Substitutions in a nanobody against a Notoacmeibacter SH3 domain

The target was an SH3 domain-containing protein from Notoacmeibacter sp.: MIRLAATGVLAAALSASLMPLARAGEDVTCLRVVHVAAGDALNLRLDPDADARVVDRMAPGRHGLIRKMDVCTPQGIKASRQWCRVSHMEGGRIRIGWVKRHFIAPVPCPAAARG

The starting nanobody, numbered sequentially rather than by an antibody scheme, was: QVQLVESGGGSVQAGGSLRLSCAASGNTSSISFMGWFRQAPGKEREGVAALFRAVGYTYYADSVKGRFTVSLDNAKNTVYLQMNSLKPEDTALYYCAATQKHDVYDLLDPEEYKYWGQGTQVTVSA

Predicted starting complex, target first:
Amino acid sequence: MIRLAATGVLAAALSASLMPLARAGEDVTCLRVVHVAAGDALNLRLDPDADARVVDRMAPGRHGLIRKMDVCTPQGIKASRQWCRVSHMEGGRIRIGWVKRHFIAPVPCPAAARG
Amino acid sequence: QVQLVESGGGSVQAGGSLRLSCAASGNTSSISFMGWFRQAPGKEREGVAALFRAVGYTYYADSVKGRFTVSLDNAKNTVYLQMNSLKPEDTALYYCAATQKHDVYDLLDPEEYKYWGQGTQVTVSA
């Protein structure tokens, strides 16, 4: 850890040159299934309701790409209790529906998903 | 309500490149999916590449992966197909297609698409 004390590190790298790269990965965010047992799957539902018809199933670690379509709702309540409208993309198959926010977490999208 | 006009077709030798364009007009804000299809003589129309507009997801037929790239210019309402490393078997009439459906079972299935262009010919000689 030899170059931490080098005065040139802080003096030469003035603040203007230290801010350029924050946005590179932020435009493309995918989701992964969380809080679901390995032998089970997260249901994608037609409506934001735990009793709504299941239109797809997303197994943790074995699902296609998942993207959020809109802000999760209703706003103003605990985030884990919100519902999110998402798209699930498996090859040429596209399904759109609702999941409870509790069961999804953001991850960077794979390079193939960025187009 | 949606019109599609393809351009950019032509003749090229194997290994060459072409870029197809599809200009969309009319009620374009409701278009959710766009795709490129092709039909060679004596064959059924087949999906080549498609794009899910809302999230920028693209999907390709196995026969063109790594060689073809679909992209969209939202400001011009124009979808492109960049075709590189062309082969004689890529010879076909290429069609642009669009749909306003909310989701699709198969992005490369022509039956998912409502609006079609006239087609532009691509000919690749050995």
């Amino acid at each position: 850890m030899i170059r931490l004390a080098a005065t040139g590190v802080l003096a030469a790298a003035l603040s203007a040159s230290l801010m350029p790269l924050a946005r590179a990965g932020e435009d493309v965010t995918c989701l992964r299934v969380v809080h679901v047992a390995a032998g089970d799957a997260l249901n994608l539902r037609l409506d934001p309701d735990a009793d709504a018809r299941v239109v797809d199933r997303m197994a943790p670690g074995r699902h296609g790409l998942i993207r959020k379509m809109d802000v999760c709702t209703p706003q103003g309540i605990k985030a884990s209790r919100q519902w999110c409208r998402v798209s699930h993309m498996e090859g040429g198959r596209i399904r759109i529906g609702w999941v409870k926010r509790h069961f999804i977490a953001p991850v960077p999208c794979p390079a193939a998903a960025r187009g | 309500q949606v019109q599609l006009v393809e351009s950019g077709g032509g003749s090229v030798q194997a290994g060459g490149s072409l870029r197809l364009s599809c200009a969309a007009s009319g009620n374009t804000s409701s278009i959710s999916f766009m795709g490129w299809f092709r039909q060679a003589p004596g064959k059924e129309r087949e999906g080549v590449a498609a794009l899910f507009r809302a999230v920028g997801y693209t999907y390709y037929a196995d026969s063109v992966k790594g060689r073809f790239t679909v992209s969209l210019d939202n400001a011009k309402n124009t979808v492109y197909l960049q075709m590189n490393s062309l082969k004689p078997e890529d010879t076909a009439l290429y069609y642009c297609a669009a749909t306003q459906k909310h989701d699709v079972y198969d992005l490369l299935d022509p039956e998912e698409y409502k609006y079609w262009g006239q087609g532009t010919q691509v000919t690749v000689s050995a």

Every structure and binding outcome here came from a model, not a measurement.

The first mutant combined Phe52Val and Tyr59Phe in CDR2 with Asp103Gln in CDR3. Phe52 had lain against the target's Met69, Ser87, Met89, Ile94 and Ile96, Tyr59 against Gly91 and Gly92, and Asp103 against Arg95. Predicted affinity fell far below that of the starting design, which remained the incumbent, the best so far. No reliable complex emerged to explain why.

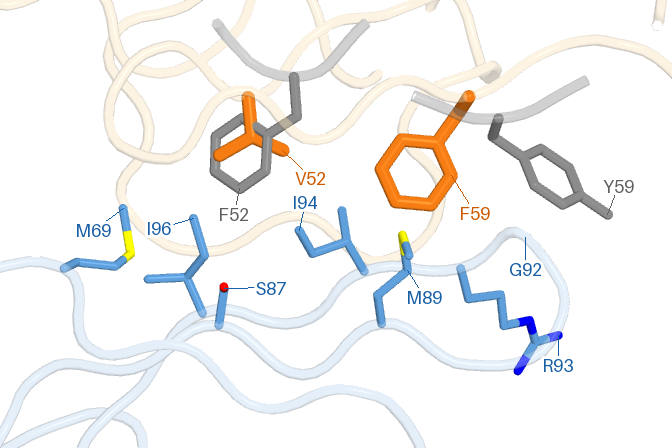
Phe52Val and Tyr59Phe near target Met89, Gly92 and Ile94, with old side chains gray, new ones orange and target residues blue. Dashes in these pictures mark polar contacts in a single prediction; a bond that most other predictions lack is treated as absent in the text.

Next came Phe52Trp, Tyr57Gly and Tyr105Gly. Besides Phe52's largely hydrophobic contacts, these involved Tyr57, which touched target Leu65, Met89 and Ile94 and hydrogen-bonded to the Gly91 backbone, and Tyr105, which rested on Arg95. This mutant was expected to bind far less tightly. Its placement was uncertain, but removing both tyrosine side chains may have cost too much contact.

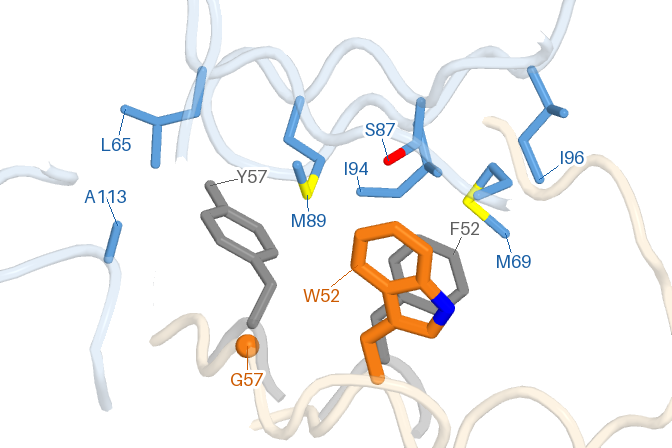
Phe52Trp and Tyr57Gly, overlaid on the earlier pose, near target Leu65, Met89 and Ile94.

Val55Leu, Tyr57His and Leu107Glu followed. Binder Val55 had touched target Arg67 and Met89, Tyr57 lay beside Met89 too, and Leu107 covered Gly92 and Ile94. In the model, the binder appeared much worse at binding. It found no convincing position; a charge beside the target's Ile94 was one possible cause.

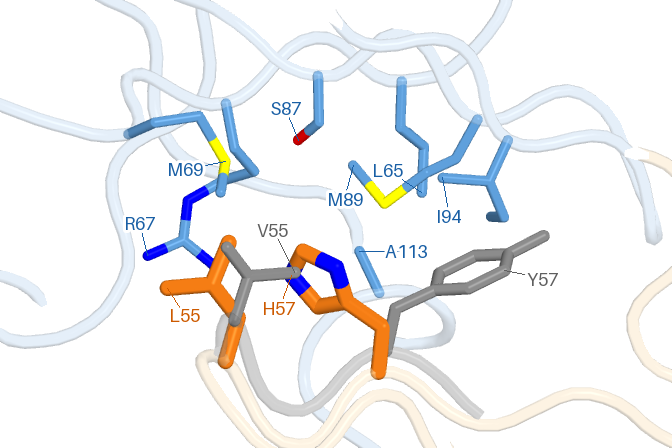
Val55Leu and Tyr57His, overlaid on the earlier pose, near target Arg67 and Met89.

Phe33Trp, Tyr57Val and Tyr59Lys replaced the CDR1 ring touching target Ile94 and the tyrosines on Met89 and the Gly91–Gly92 loop. The forecast was a large loss in affinity. With no trustworthy structure, the cause stayed open.

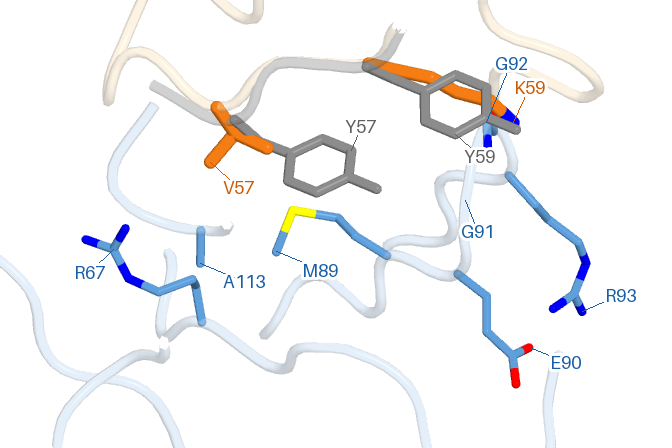
Tyr57Val and Tyr59Lys, overlaid on the earlier pose, near target Met89, Gly91 and Gly92.

His102Leu, Tyr105Trp and Leu107Gln all lay in CDR3. His102 had hydrogen-bonded to target Arg85 and touched Ile96, while Tyr105 met Arg95 and Leu107 met Gly92 and Ile94. According to the prediction, the binder became far worse at holding the target. The pose was unresolved, though leucine could not have supplied histidine's side-chain hydrogen bond.

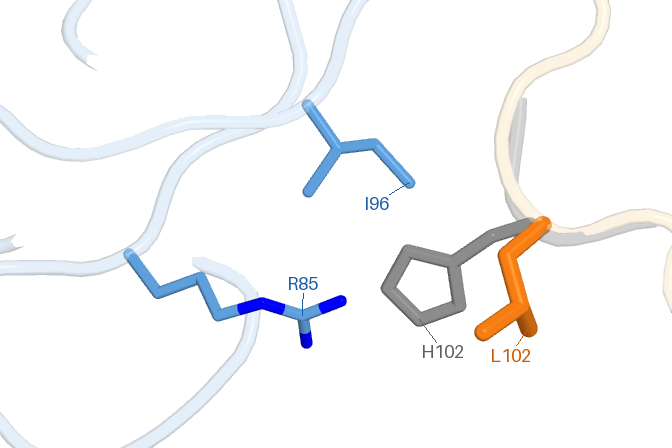
His102Leu, overlaid on the earlier pose, near target Arg85 and Ile96.

Tyr57His, Asp103Gly and Asp106Glu altered residues that had touched target Met89 and its neighbours, touched Arg95, and grazed Gly92, respectively. Computed affinity decreased. Glu106 formed a salt bridge with target Arg93, but His57 lost Leu65 and the Gly91 hydrogen bond, and Gly103 left Arg95. Those losses, with thinner packing elsewhere, probably outweighed the bridge.

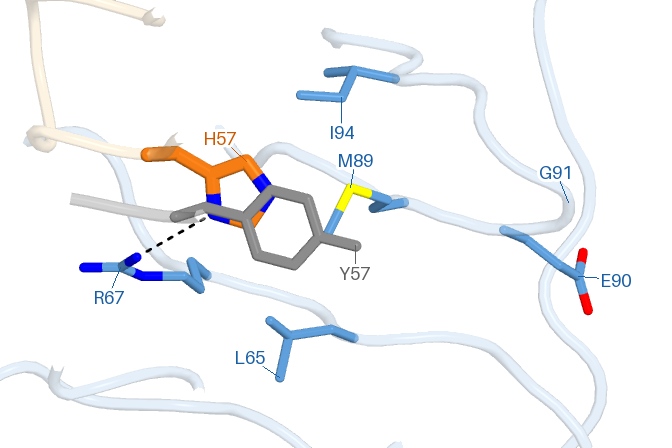
Tyr57His near target Leu65, Met89, Gly91 and Ile94.

Tyr59Val and Asp106Ser changed the ring over the target's glycines and the aspartate skimming Gly92. The mutant was expected to bind much less tightly, leaving the starting design in place. No dependable pose resulted. Glycines expose flat backbone, which a ring plausibly covered better than valine could.

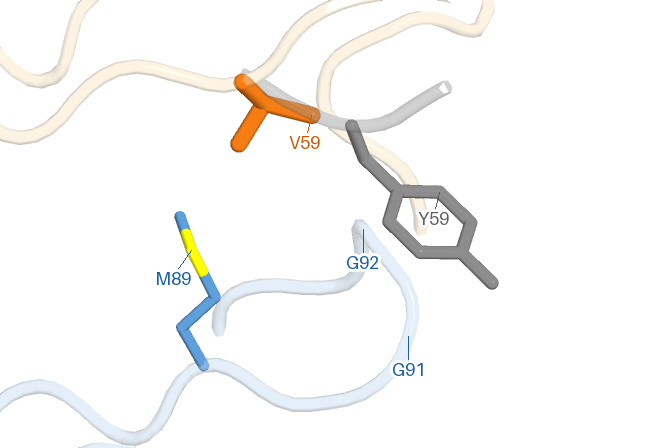
Tyr59Val near target Met89, Gly91 and Gly92.

In the mutant with Phe33Val, Asp103Glu and Asp106Asn, the old residues had touched target Ile94, Arg95 and, faintly, Gly92. The modelled binder appeared better at binding and became the incumbent. Its pose shifted, and Glu103 made a salt bridge with target Arg95 and a hydrogen bond to the Ile96 backbone. Val33 and Asn106 made only glancing contact, so glutamate's longer reach was a likely, though unisolated, contributor.

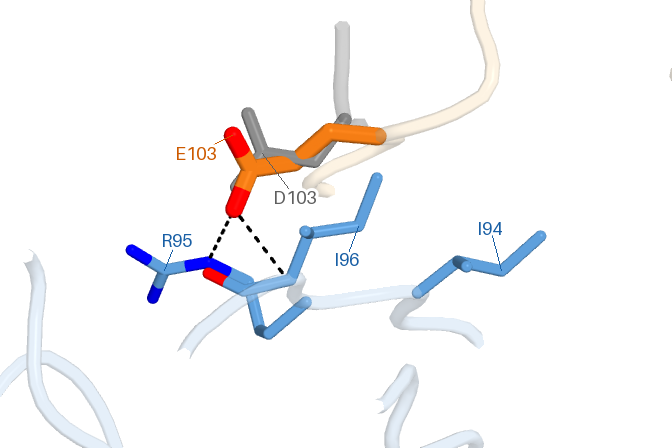
Asp103Glu near target Ile94, Arg95 and Ile96.

Tyr57Val and Tyr59Ser came next. Tyr57 now touched target Met89 and hydrogen-bonded to the Gly92 backbone, while Tyr59 still covered the glycines. The model indicated a large loss in affinity relative to the incumbent. It offered no credible complex, but such short side chains may have left this loop uncovered.

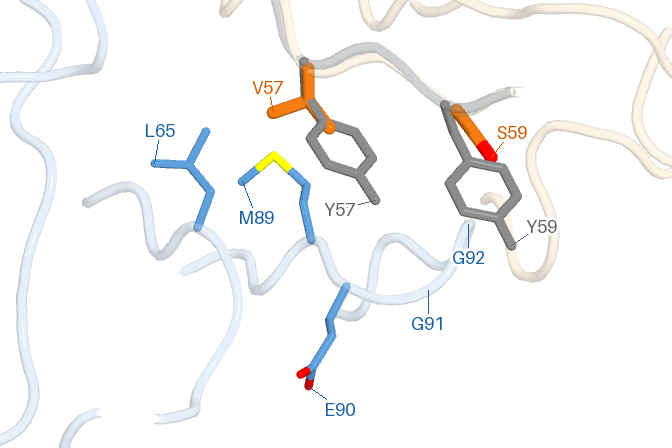
Tyr57Val and Tyr59Ser, overlaid on the earlier pose, near target Met89, Gly91 and Gly92.

Tyr59Ser was also paired with Leu107Lys, replacing side chains that met at target Gly92, with Leu107 also reaching Ile94. The prediction made the binder far worse at holding the target. Its position was again uncertain; either the missing ring or a positive charge on this arginine-rich face could have contributed.

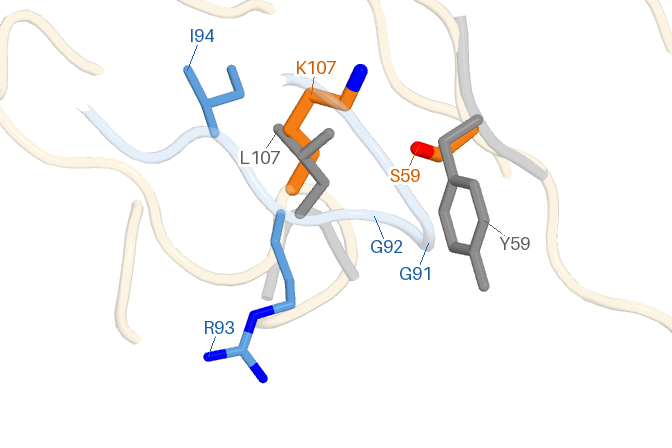
Leu107Lys and Tyr59Ser, overlaid on the earlier pose, near target Gly92, Arg93 and Ile94.

Phe52Val, Tyr57Met and Tyr105Ser replaced rings touching target Met89 and Ile94, Met89, and Arg95, respectively. Predicted affinity roughly matched the incumbent's, and the incumbent stayed. In a shifted pose, Val52 kept Ile94, Met57 spread across Arg67, Ser87 and Met89, and Ser105 only brushed the target. Flexible methionine perhaps made up for the lost packing.

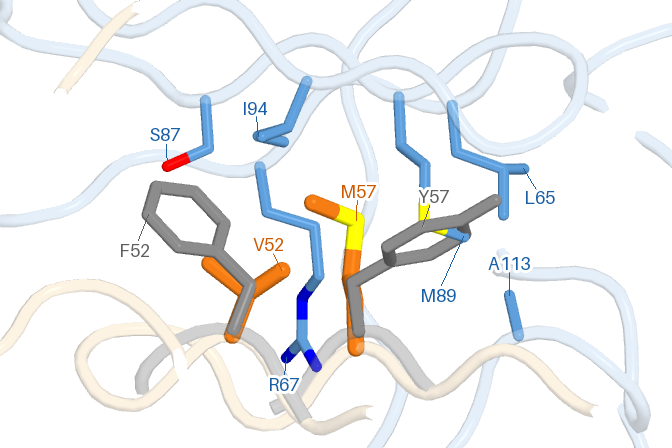
Tyr57Met and Phe52Val, with the old binder overlaid on the new pose, near target Arg67, Met89 and Ile94.

Phe52Tyr, Tyr59His and Tyr105Phe exchanged the rings on target Met89 and Ile94, the glycines, and Arg95. This mutant was expected to bind about as well as the incumbent and was not kept. The packing survived, probably because each position stayed aromatic. New hydrogen bonds from Tyr52 to target Arg67 and from His59 to the Gly92 backbone brought no evident net benefit.

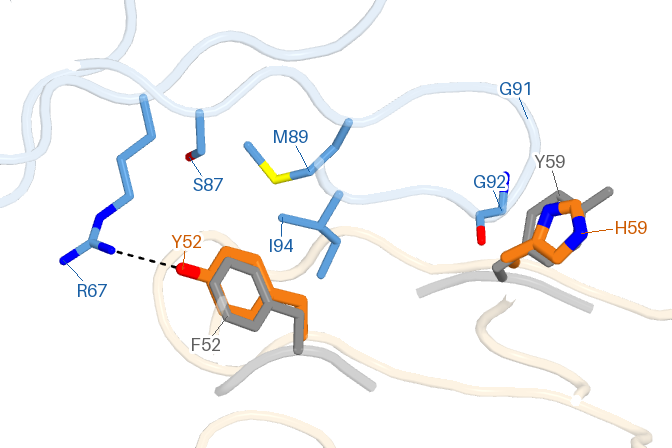
Phe52Tyr and Tyr59His near target Arg67, Met89 and Gly92.

Ser32Leu, His102Thr and Tyr105Asp followed. Ser32 had no consistent contact, His102 now only skimmed target Ile94 and Ile96, and Tyr105 lay on Arg95. In the model, the binder appeared better at binding, and all three substitutions entered the incumbent. The pose moved: Thr102 paired its backbone with target Ile96, Leu32 brushed that residue, and Asp105 formed a salt bridge with Arg95. Backbone pairing and charge matching plausibly both helped.

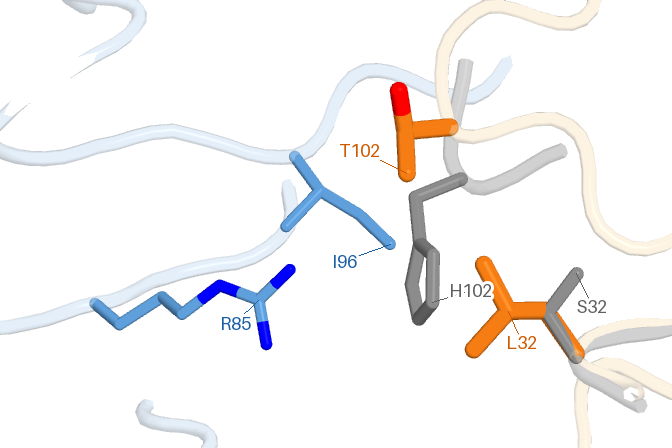
His102Thr and Ser32Leu, with the old binder overlaid on the new pose, near target Arg85 and Ile96.

Gly56Val and Asp105Phe changed a glycine grazing target Arg114 and the aspartate paired with Arg95. The forecast was a large loss in affinity. Phe105 still touched Arg95, but its salt bridge and that of binder Glu103 to Arg95 vanished. Losing both may have mattered, although Phe105 had been tolerated earlier, and Val56, which scarcely touched the target, might have strained CDR2.

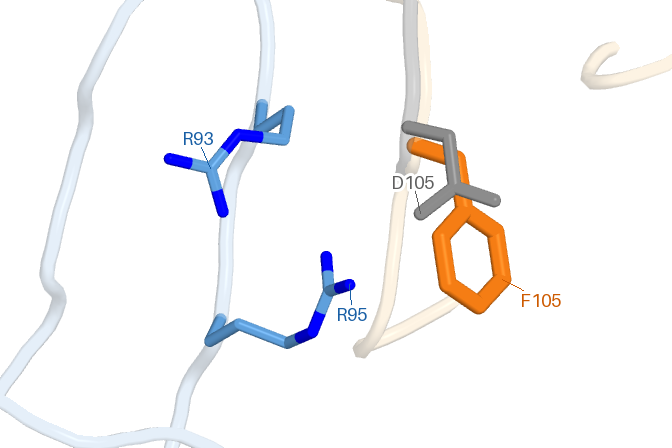
Asp105Phe near target Arg93 and Arg95.

Then came Thr58Ser, Glu103Trp and Val104Met. Thr58 had grazed target Gly115, Glu103 had salt-bridged Arg53 and Arg95, and Val104's backbone had bonded to Ile94 and Arg95. According to the prediction, the binder held the target far less well. Met104 kept the backbone bonds and Ser58 remained peripheral. Trp103 retained packing but no salt bridges, making the missing charge the likeliest cause.

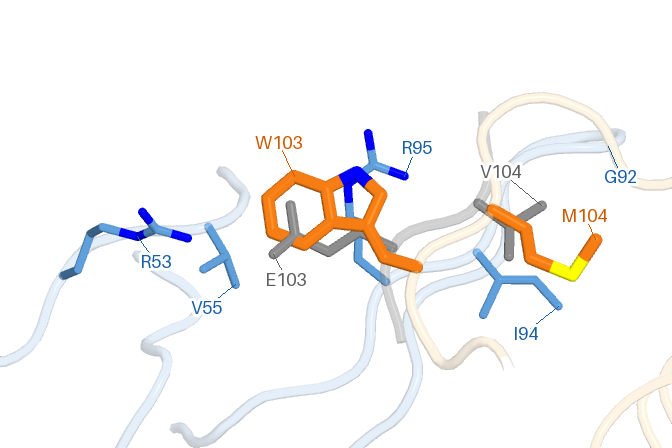
Glu103Trp and Val104Met near target Arg53, Ile94 and Arg95.

Phe52Leu and Leu107Ser replaced a ring touching target Ser87, Met89, Ile94 and Ile96 and a leucine on Gly92 and Ile94. Computed affinity increased, making this mutant the incumbent. Leu52 kept Met89 and Ile94, while Ser107 retained the backbone pairing with Gly92 and added a side-chain hydrogen bond to it. Binder Val33 and Val55 settled onto target Ile94 and Met69, although Glu103 lost its Arg95 bridge. Smaller side chains perhaps allowed a closer fit.

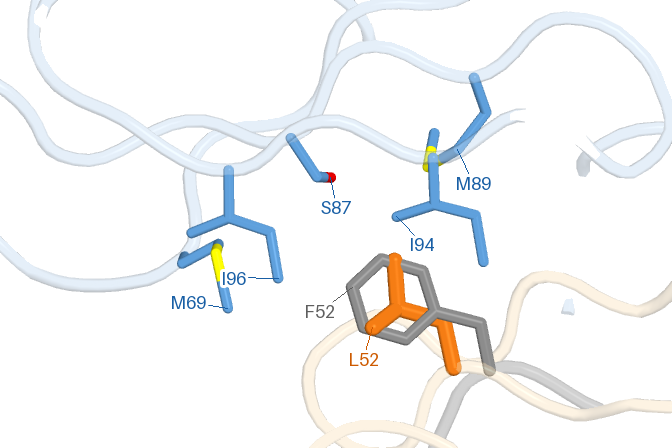
Phe52Leu near target Met69, Met89 and Ile94.

Leu52Phe and Glu103Ile changed the leucine on target Met89 and Ile94 and the glutamate paired with Arg53. The mutant was expected to bind less tightly than the incumbent. Phe52 touched more of the target, but binder Val55 lost Met69, and Ile103 could not form the salt bridge. Broader packing apparently did not compensate.

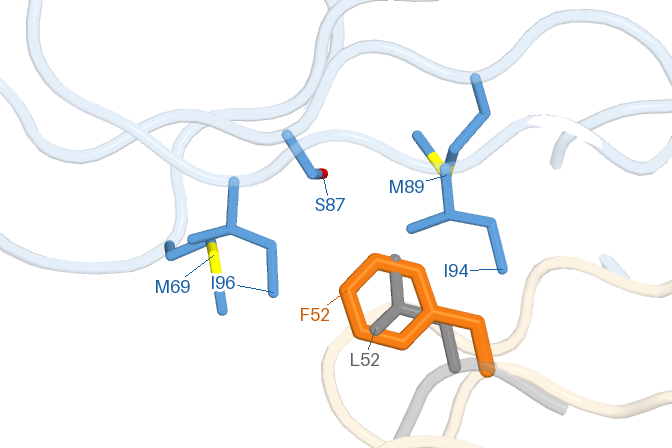
Leu52Phe near target Met69, Ser87, Met89, Ile94 and Ile96.

Val55Ala, Tyr57Lys and Tyr59Asp all lay in CDR2. Binder Val55 had touched target Arg67 and Met69, Tyr57 had touched Leu65 and Met89 and bonded to Gly91, and Tyr59 had covered the glycines. The modelled binder appeared much worse at binding. Ala55 lost Met69, Lys57 lost the hydrogen bond, and Asp59 hardly reached the glycines, while Ser107 lost its added bond. Glu103 regained its Arg95 bridge, but the weakened CDR2 contacts probably dominated.

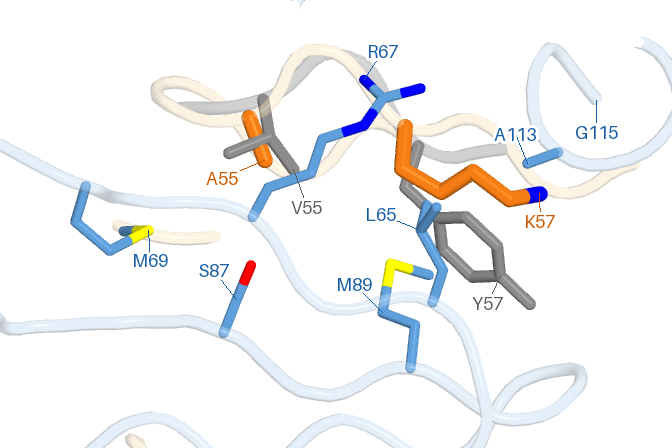
Tyr57Lys and Val55Ala near target Leu65, Arg67, Met69 and Met89.

The best design overall carried Ser32Leu, Phe33Val, Phe52Leu, His102Thr, Asp103Glu, Tyr105Asp, Asp106Asn and Leu107Ser. It was predicted to bind far better than the starting nanobody, with a confidently modelled interface.

Its sequence was: QVQLVESGGGSVQAGGSLRLSCAASGNTSSILVMGWFRQAPGKEREGVAALLRAVGYTYYADSVKGRFTVSLDNAKNTVYLQMNSLKPEDTALYYCAATQKTEVDNSLDPEEYKYWGQGTQVTVSA

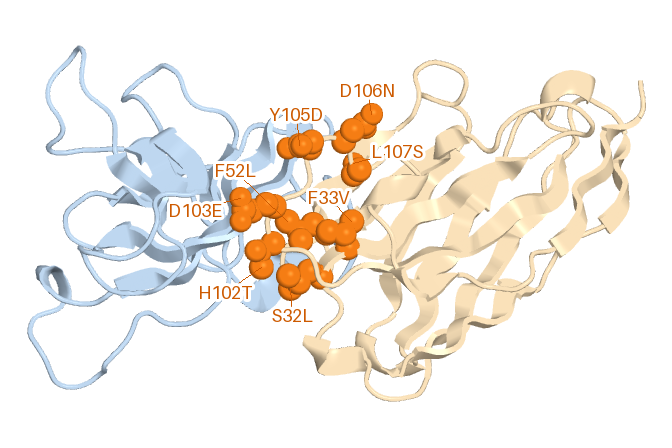
The final complex, with the target pale blue, the binder pale orange and the substituted side chains as orange spheres.

Since substitutions always came in groups, the preferences at single positions remained inferences. The predictions favored a CDR3 whose backbone at 102, 104 and 107 paired with target Ile96, Ile94 and Gly92, with compact threonine at 102 and serine at 107. They also favored glutamate at 103 and aspartate at 105, facing target Arg53 and Arg95.

Over the target's hydrophobic patch of Leu65, Met69, Met89 and Ile94, they favored modest nonpolar side chains at binder positions 33, 52 and 55, and tyrosine, or possibly methionine, at 57. Over the target's glycines they favored tyrosine or histidine at 59. The choices to avoid, on these predictions, were short or charged residues at 57 and 59, long polar or charged ones at 107, and giving up the acids facing the target's arginines.